Designing an antibody against a DUF4224 domain-containing protein

The target, a DUF4224 domain-containing protein: MYLTAEQLSELTGLRPNQRAAIRRWLASRGWVFTTSATGFPQVLTRYHDARMMGQIAASQEQAAEIEPNYGAFAK

The starting antibody Fv, numbered sequentially along each chain: VH: EVQLQQSGTVLARPGASVKMSCKASGYTFTLYAIHWVKQRPGQGLEWIGTIGPLSGSTSYNQKFKGKAKLTAVTSASTAYMEVSSLTNEDSAVYYCTRGSYSYDIGLEYWGQGTSVTVSS VL: DVLMTQTPLSLPVSLGDQASISCRSSQSLLHSNGDNLFEWYLQKPGQSPKLLIYKVSNRASGVPDRFSGSGSGTDFTLKISRVEAEDLGVYYCFQRYNGFTFGGGTKLEIK

Here is the predicted structure of the unmutated complex.
């Protein structure tokens, strides 16, 4: 399950349709996400929760990953 | 203005359970984790556990696994903690506090606390 | 399990004194991004805890500049340059690097 456009809007302070701006916001802060065929940023809800719970260190060590590394999340 | 409003004082008997609430306002509930902290009379602070804002994922201090149960209702912006099999050791003030992961500031906002007294 | 050890447990002072509180963690709190995931909290009598210093040395909003934090890795210090009556209470160190742990507290009280 992915964050909705509204949830991404609340997270970033950007409007829900600003897909490229949302992607830049996420990337610049080291968020792990994929991109849909229409350019929509896809952030897993469990990944989001792990960041908010302090189970994933702030951003920098994740910035180099192309794919989510959920092994660290599972620990 | 960010607020965490906790439910009122509880007087309970040994062996019972108590469920307390923490209602969040002034921010988007789904963007921040809720932590729970215990403080016995005249004692220090002890982290109980944390609940994730969207999935309801939980992480517990090992000491409190099986003793405390964390839940949340996102449509009501409310987190809950249930403490079961009460003993005198569970008499404490229980705080909820908001995480601050995205801003990396720690536990910035705290509820006023819920006092639980277990009479023997 | 990260243990957080505060010293002293009680710190009697006169108003206007300098105060220094130490906290030691059983493992390094230094993240690979260069941040130490370590905070100081103040709990005044009858109140909820309040965030004082985050990431070792950053004052939270509204915290006077007489409060300063320092340290890295396993050893951390909170200093108050001139103690005022409003500073009295219990100070807790806190780590969020591996799980979450408060120190045992240091009571700042009038001599």

All structures and binding outcomes here are predictions from modeled complexes, not measurements.

What follows from heavy-chain Thr28 to Ile, Thr50 to Gly, Ser59 to Thr and Ser102 to Thr? Predicted binding is about the same as for the starting design, which remains the current lead. Ile28 still rests against target Glu10. Gly50 nearly loses target Met53, but heavy-chain Thr59 and His35 now press on it, perhaps compensating. Thr102 makes no lasting contact.

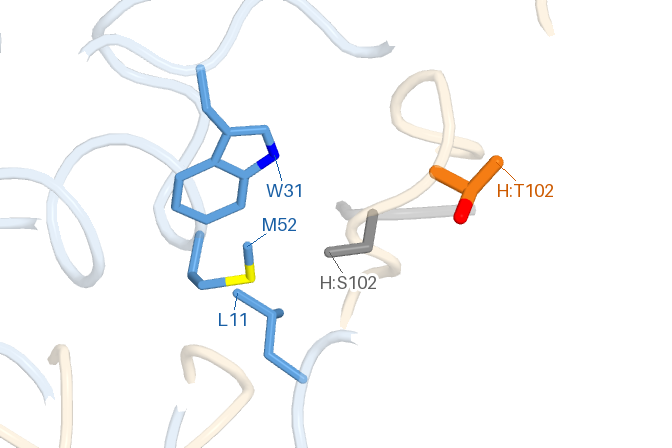
Heavy-chain Ser102 to Thr near target Leu11, Trp31 and Met52, with the old side chain gray, the new one orange and target residues blue. Here and below, any dashes link polar atoms that lie close in one sampled model; only those that persist from model to model count as bonds in the text.

How about heavy-chain Ala33 to Asn, Tyr101 to Gly and Asp104 to Thr, with light-chain Ser32 to Tyr? This candidate is predicted to bind worse, and cannot be placed reliably on the target. Ala33 lay against target Met52 and Met53, and Tyr101 against Met52; the other two had no stable contacts. Adding polarity and removing a ring beside these methionines may weaken hydrophobic packing.

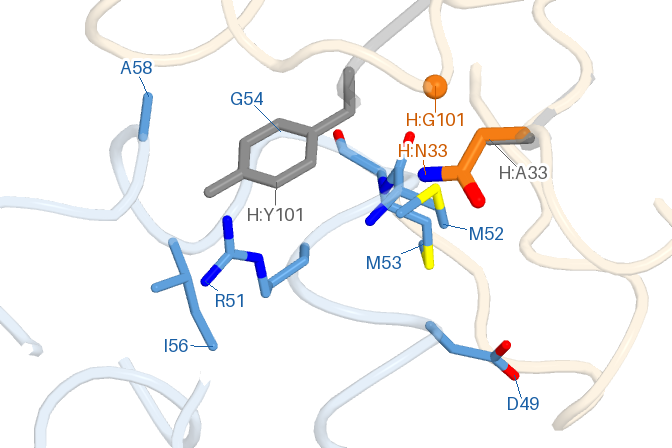
Heavy-chain Tyr101 to Gly and Ala33 to Asn, laid onto the earlier pose near target Met52 and Met53.

What do heavy-chain Thr50 to Leu and Asp104 to Leu do? The calculation disfavors them and finds no dependable pose. Thr50 sat against target Met53, where leucine may be too bulky, though the change at Asp104, which had no steady contact, could also be responsible.

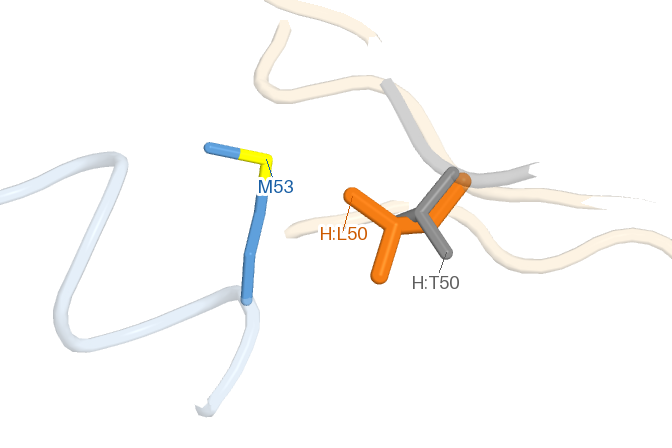
Heavy-chain Thr50 to Leu beside target Met53.

What happens with heavy-chain Ser57 to Asp and Ser102 to Trp? Predicted binding hardly changes. Both serines only grazed the target. In a shifted pose, Asp57 forms a salt bridge with target Arg46, while Trp102 leans on target Arg51 and hydrogen-bonds to its backbone. These contacts bring no net gain, so the starting design stays.

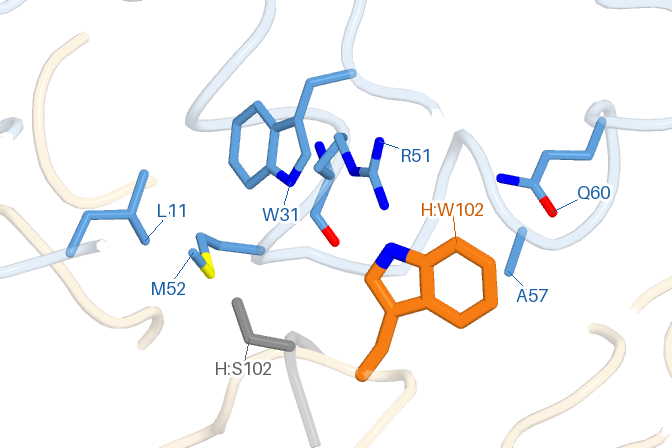
Heavy-chain Ser102 to Trp near target Trp31, Arg51 and Met52.

How do heavy-chain Leu31 to Tyr and Ser57 to Tyr fare? The pair is predicted to bind worse, with an uncertain pose. Leu31 nestled against target Glu10 and Leu11, while Ser57 skimmed target Arg46, Asp49 and Met53. Either site might lack room for tyrosine.

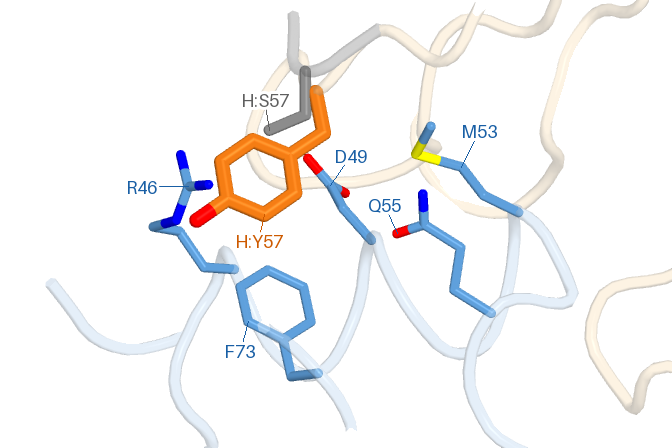
Heavy-chain Ser57 to Tyr, laid onto the earlier pose near target Arg46, Asp49 and Met53.

What comes of heavy-chain Pro53 to Leu and Leu54 to Gly? The calculation rates this candidate level with the current lead, which stays. Position 53 still only brushes target Asp49. Position 54 gives up its packing against target Thr45 and His48 and its backbone hydrogen bond to Asp49. New contacts, heavy-chain Ser102 with target Trp25 and heavy-chain Tyr103 with target Arg51, may offset the loss.

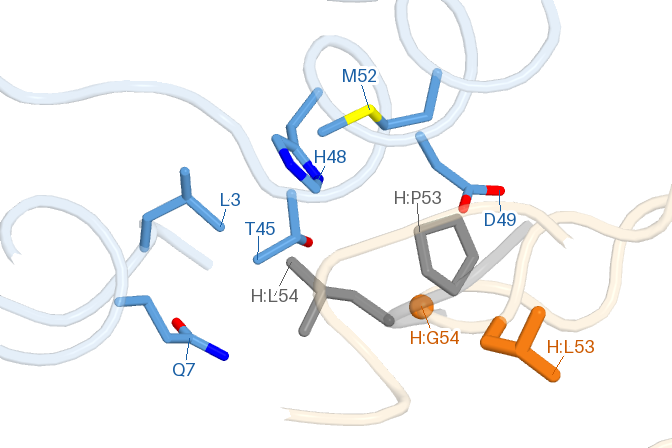
Heavy-chain Leu54 to Gly and Pro53 to Leu near target Thr45, His48 and Asp49.

What about heavy-chain Thr30 to Lys, His35 to Phe and Ser102 to Asp, with light-chain Arg96 to Asn? This candidate is predicted to bind far better and becomes the current lead. Lys30 turns a glancing contact with target Glu10 into a salt bridge. Phe35 meets target Met53, a hydrophobic partner that histidine did not hold. Asp102 settles against target Met52, and its backbone hydrogen-bonds to target Trp31. Asn96 lightly contacts target Gly54 and Ile56.

Elsewhere, heavy-chain Tyr103 reaches target Arg29, and heavy-chain Asp104 forms a salt bridge with target Arg51. Better charge pairing around the methionines plausibly helps, but no mutation can be credited alone.

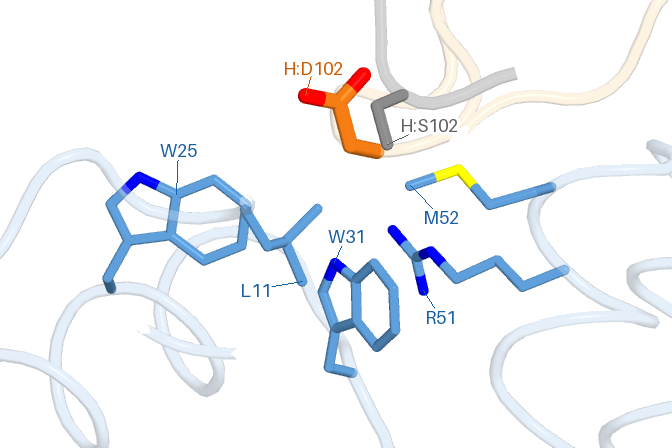
Heavy-chain Ser102 to Asp near target Trp31, Arg51 and Met52.

How does the new lead respond to heavy-chain Lys30 to Arg, Gly52 to Met, Ser59 to Trp and Asp102 to Trp? It is predicted to bind far worse. Arg30 keeps the salt bridge to target Glu10, and Met52 of the heavy chain meets target Asp49. Trp59 trades a hydrogen bond to target Gln55 for contact with target Met53 and Pro68. Trp102 lies against target Trp25, Trp31 and Met52 but loses the backbone bond to Trp31. The pose shifts and heavy-chain Tyr103 leaves target Arg29, suggesting that the added bulk displaces a better arrangement.

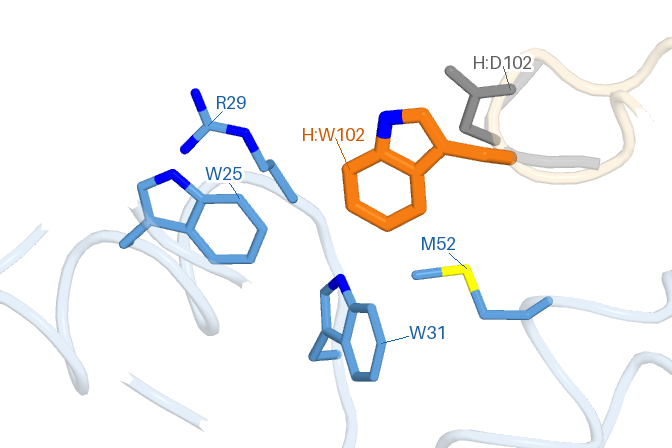
Heavy-chain Asp102 to Trp near target Trp25, Trp31 and Met52, with the old binder laid onto the new pose.

What results from heavy-chain Leu31 to Phe, Ser57 to Asn and Tyr103 to Arg, plus light-chain Phe100 to His? Predicted binding is essentially unchanged, and the current lead stays. Phe31 spans target Gln7, Glu10, Leu11 and His48, though without the backbone bond leucine made to His48. Asn57 remains peripheral, and His100 keeps the contact with target Gly54. Arg103 stays against target Arg29 despite their like charges, while light-chain Tyr97 loses target Ala57.

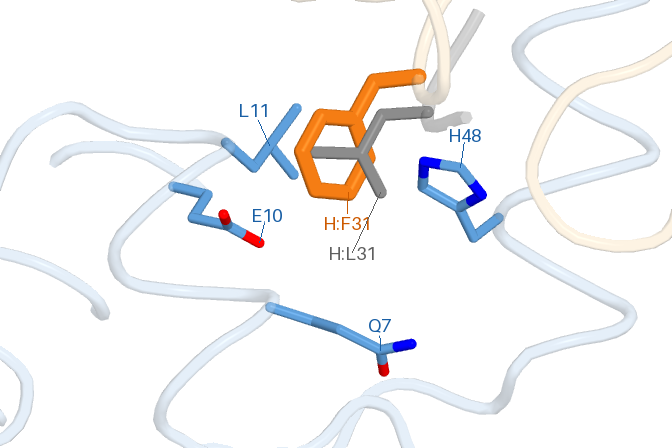
Heavy-chain Leu31 to Phe near target Gln7, Glu10, Leu11 and His48.

What is the effect of heavy-chain Leu31 to Ile and Asp102 to Ile? The calculation strongly disfavors this pair. Ile31 loses target Leu11 and the backbone bond to His48, only grazing target Glu10 and Met52. Ile102 contacts target Trp31 and Met52 without the backbone bond. Heavy-chain Tyr32 and Tyr103 and light-chain His31 also lose contacts, although heavy-chain Ser57 gains a hydrogen bond to target Asp49. Isoleucine branches close to the backbone, which may unsettle either loop.

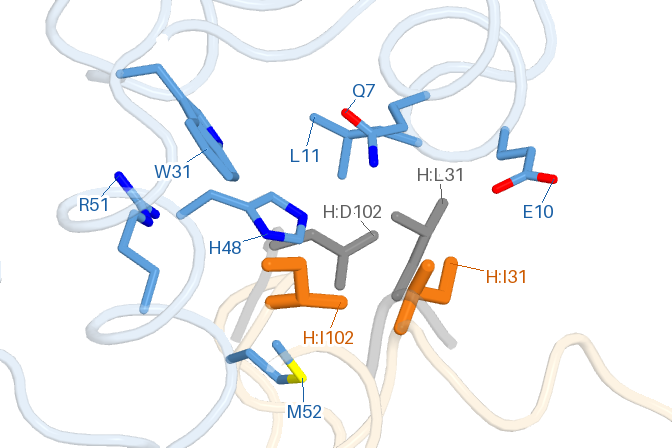
Heavy-chain Asp102 to Ile and Leu31 to Ile near target Glu10, Leu11, Trp31, His48 and Met52.

Where do heavy-chain Phe35 to Leu and Tyr103 to Phe lead? The candidate is predicted to bind far worse, and no reliable pose emerges. Phe35 had covered target Met53, and Tyr103 had rested on target Arg29. Since arginine was tolerated at 103, losing the ring at 35 is a reasonable suspect, though position 103 may instead need a polar tip.

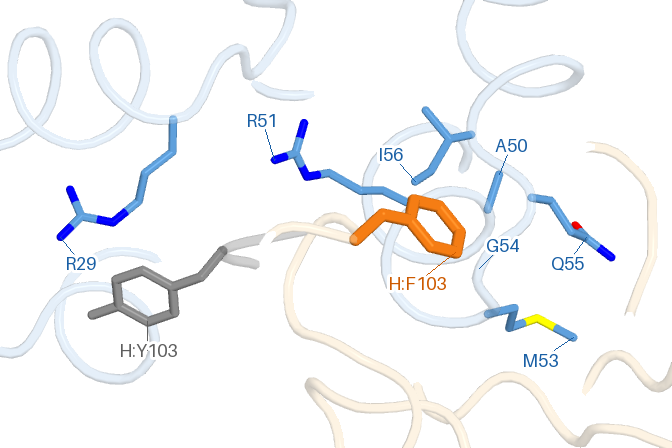
Heavy-chain Tyr103 to Phe, laid onto the earlier pose near target Arg29 and Arg51.

How do heavy-chain Thr58 to Ile and Tyr103 to Lys compare? They are favored by the calculation, and both enter the current lead. Ile58 loses a faint contact with target Met53, and Lys103 only skims target Arg29, so their own contacts do not explain the gain. The interface may settle differently: heavy-chain Leu31 gains target Gln7 and heavy-chain Leu54 gains target Asp49, while light-chain Tyr97 loses target Ala57.

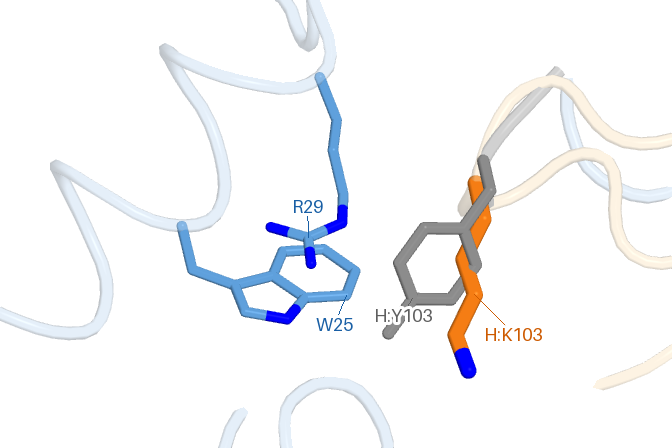
Heavy-chain Tyr103 to Lys near target Trp25 and Arg29.

What about heavy-chain Thr28 to Lys, Ser55 to Glu, Tyr101 to His and Asp102 to Val? This set is predicted to bind worse. Lys28 keeps the contact with target Glu10. Glu55 hydrogen-bonds to target Thr45 but brings negative charge close to target Asp49, serine's former partner. His101 moves from target Arg51 and Gly54 to Trp25 and Met52. Val102 loses the backbone bonds to target Trp31 and Arg51, and light-chain Asn96 loses its bond to the target Gly54 backbone. Repulsion and lost hydrogen bonds may both contribute.

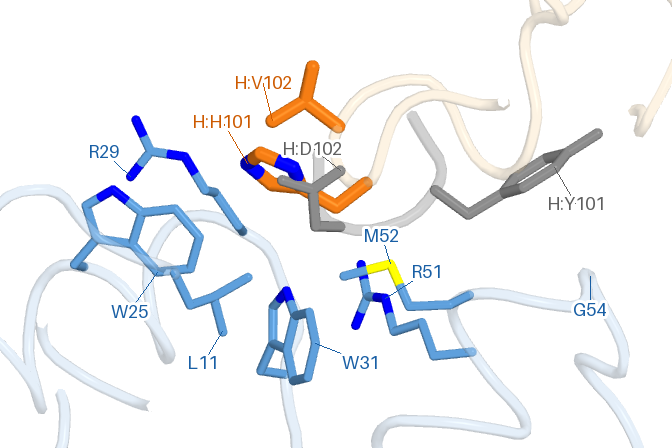
Heavy-chain Tyr101 to His and Asp102 to Val near target Trp25, Trp31, Arg51 and Met52.

What follows from heavy-chain Gly52 to Ala, Leu54 to Gln and Ser55 to Pro, with light-chain His31 to Tyr? The calculation heavily disfavors them and leaves the pose unresolved. Gly52 grazed target Met53, Leu54 lay against target His48 and Asp49, and Ser55 hydrogen-bonded to Asp49. Light-chain His31 met target Ile56 and Gln60. Proline cannot donate a hydrogen bond and, like alanine in place of glycine, may distort the loop.

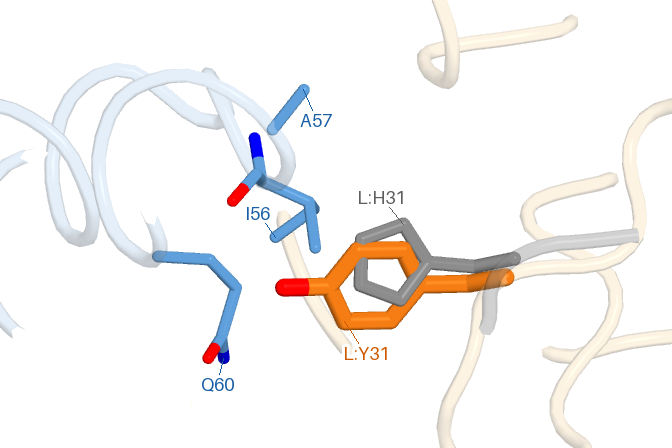
Light-chain His31 to Tyr, laid onto the earlier pose near target Ile56, Ala57 and Gln60.

What do heavy-chain Thr28 to Ser and Ser55 to Leu bring? This candidate is predicted to bind better and becomes the current lead. Ser28 retreats from target Glu10. Leu55 gives up serine's side-chain bond but spreads across target Thr45, Arg46 and Asp49, bonding to Asp49 through its backbone. It covers much the same patch as glutamate did, without the repulsion, which may explain the gain. Heavy-chain Leu54 shifts from target Asp49 to Gln7 and Thr45, and heavy-chain Ser57 closes on target Met53.

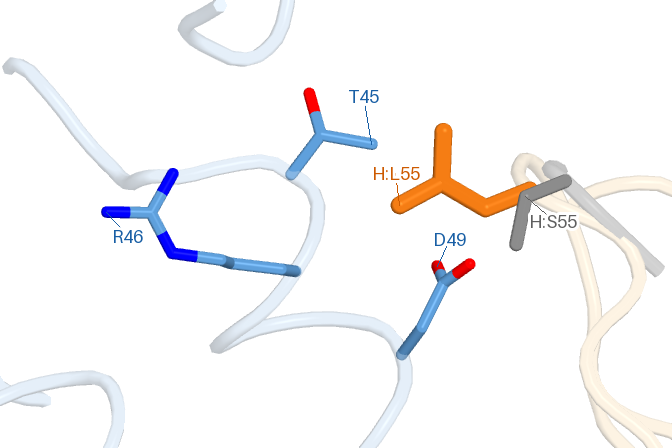
Heavy-chain Ser55 to Leu near target Thr45, Arg46 and Asp49.

That candidate is the best overall, predicted to bind far better than the start, with a confidently modeled interface. It carries heavy-chain Ser28, Lys30, Phe35, Leu55, Ile58, Asp102 and Lys103, and light-chain Asn96.

Its sequence: VH: EVQLQQSGTVLARPGASVKMSCKASGYSFKLYAIFWVKQRPGQGLEWIGTIGPLLGSISYNQKFKGKAKLTAVTSASTAYMEVSSLTNEDSAVYYCTRGSYDKDIGLEYWGQGTSVTVSS VL: DVLMTQTPLSLPVSLGDQASISCRSSQSLLHSNGDNLFEWYLQKPGQSPKLLIYKVSNRASGVPDRFSGSGSGTDFTLKISRVEAEDLGVYYCFQNYNGFTFGGGTKLEIK

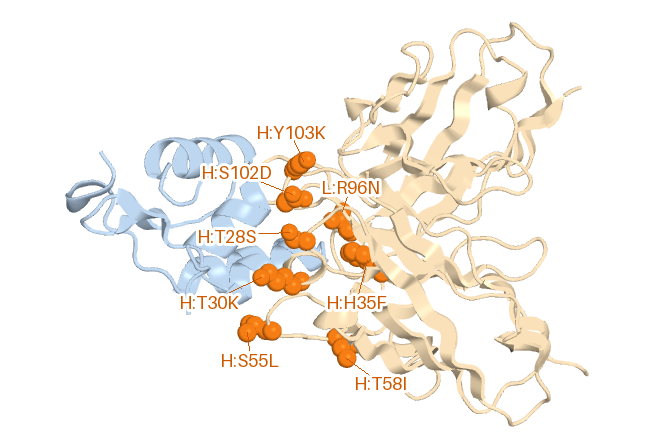
The final complex, with the target pale blue, the binder pale orange and side chains that differ from the start as orange spheres.

The predictions favor hydrophobic cover for target Met52 and Met53, from heavy-chain Tyr32, Ala33, Phe35 and Thr50. Beside it, they favor heavy-chain Leu31, Leu54 and Leu55 along the surface formed by target Gln7, Leu11 and the helix from Thr45 to Asp49. Charges pair up at heavy-chain Lys30 with target Glu10 and heavy-chain Asp104 with target Arg51. Heavy-chain Tyr101 and Asp102 supply backbone bonds to target Arg51, and Asp102 also to Trp31, while light-chain His31, Leu37, Asn96 and Phe100 hold the region around target Gly54 and Ile56.

The calculation disfavors candidates that replace heavy-chain Asp102 with a hydrophobic residue, shrink Phe35, enlarge Gly52, or put isoleucine at 31 or glutamate or proline at 55. Each of those mutations came with others, so these cautions remain inferences.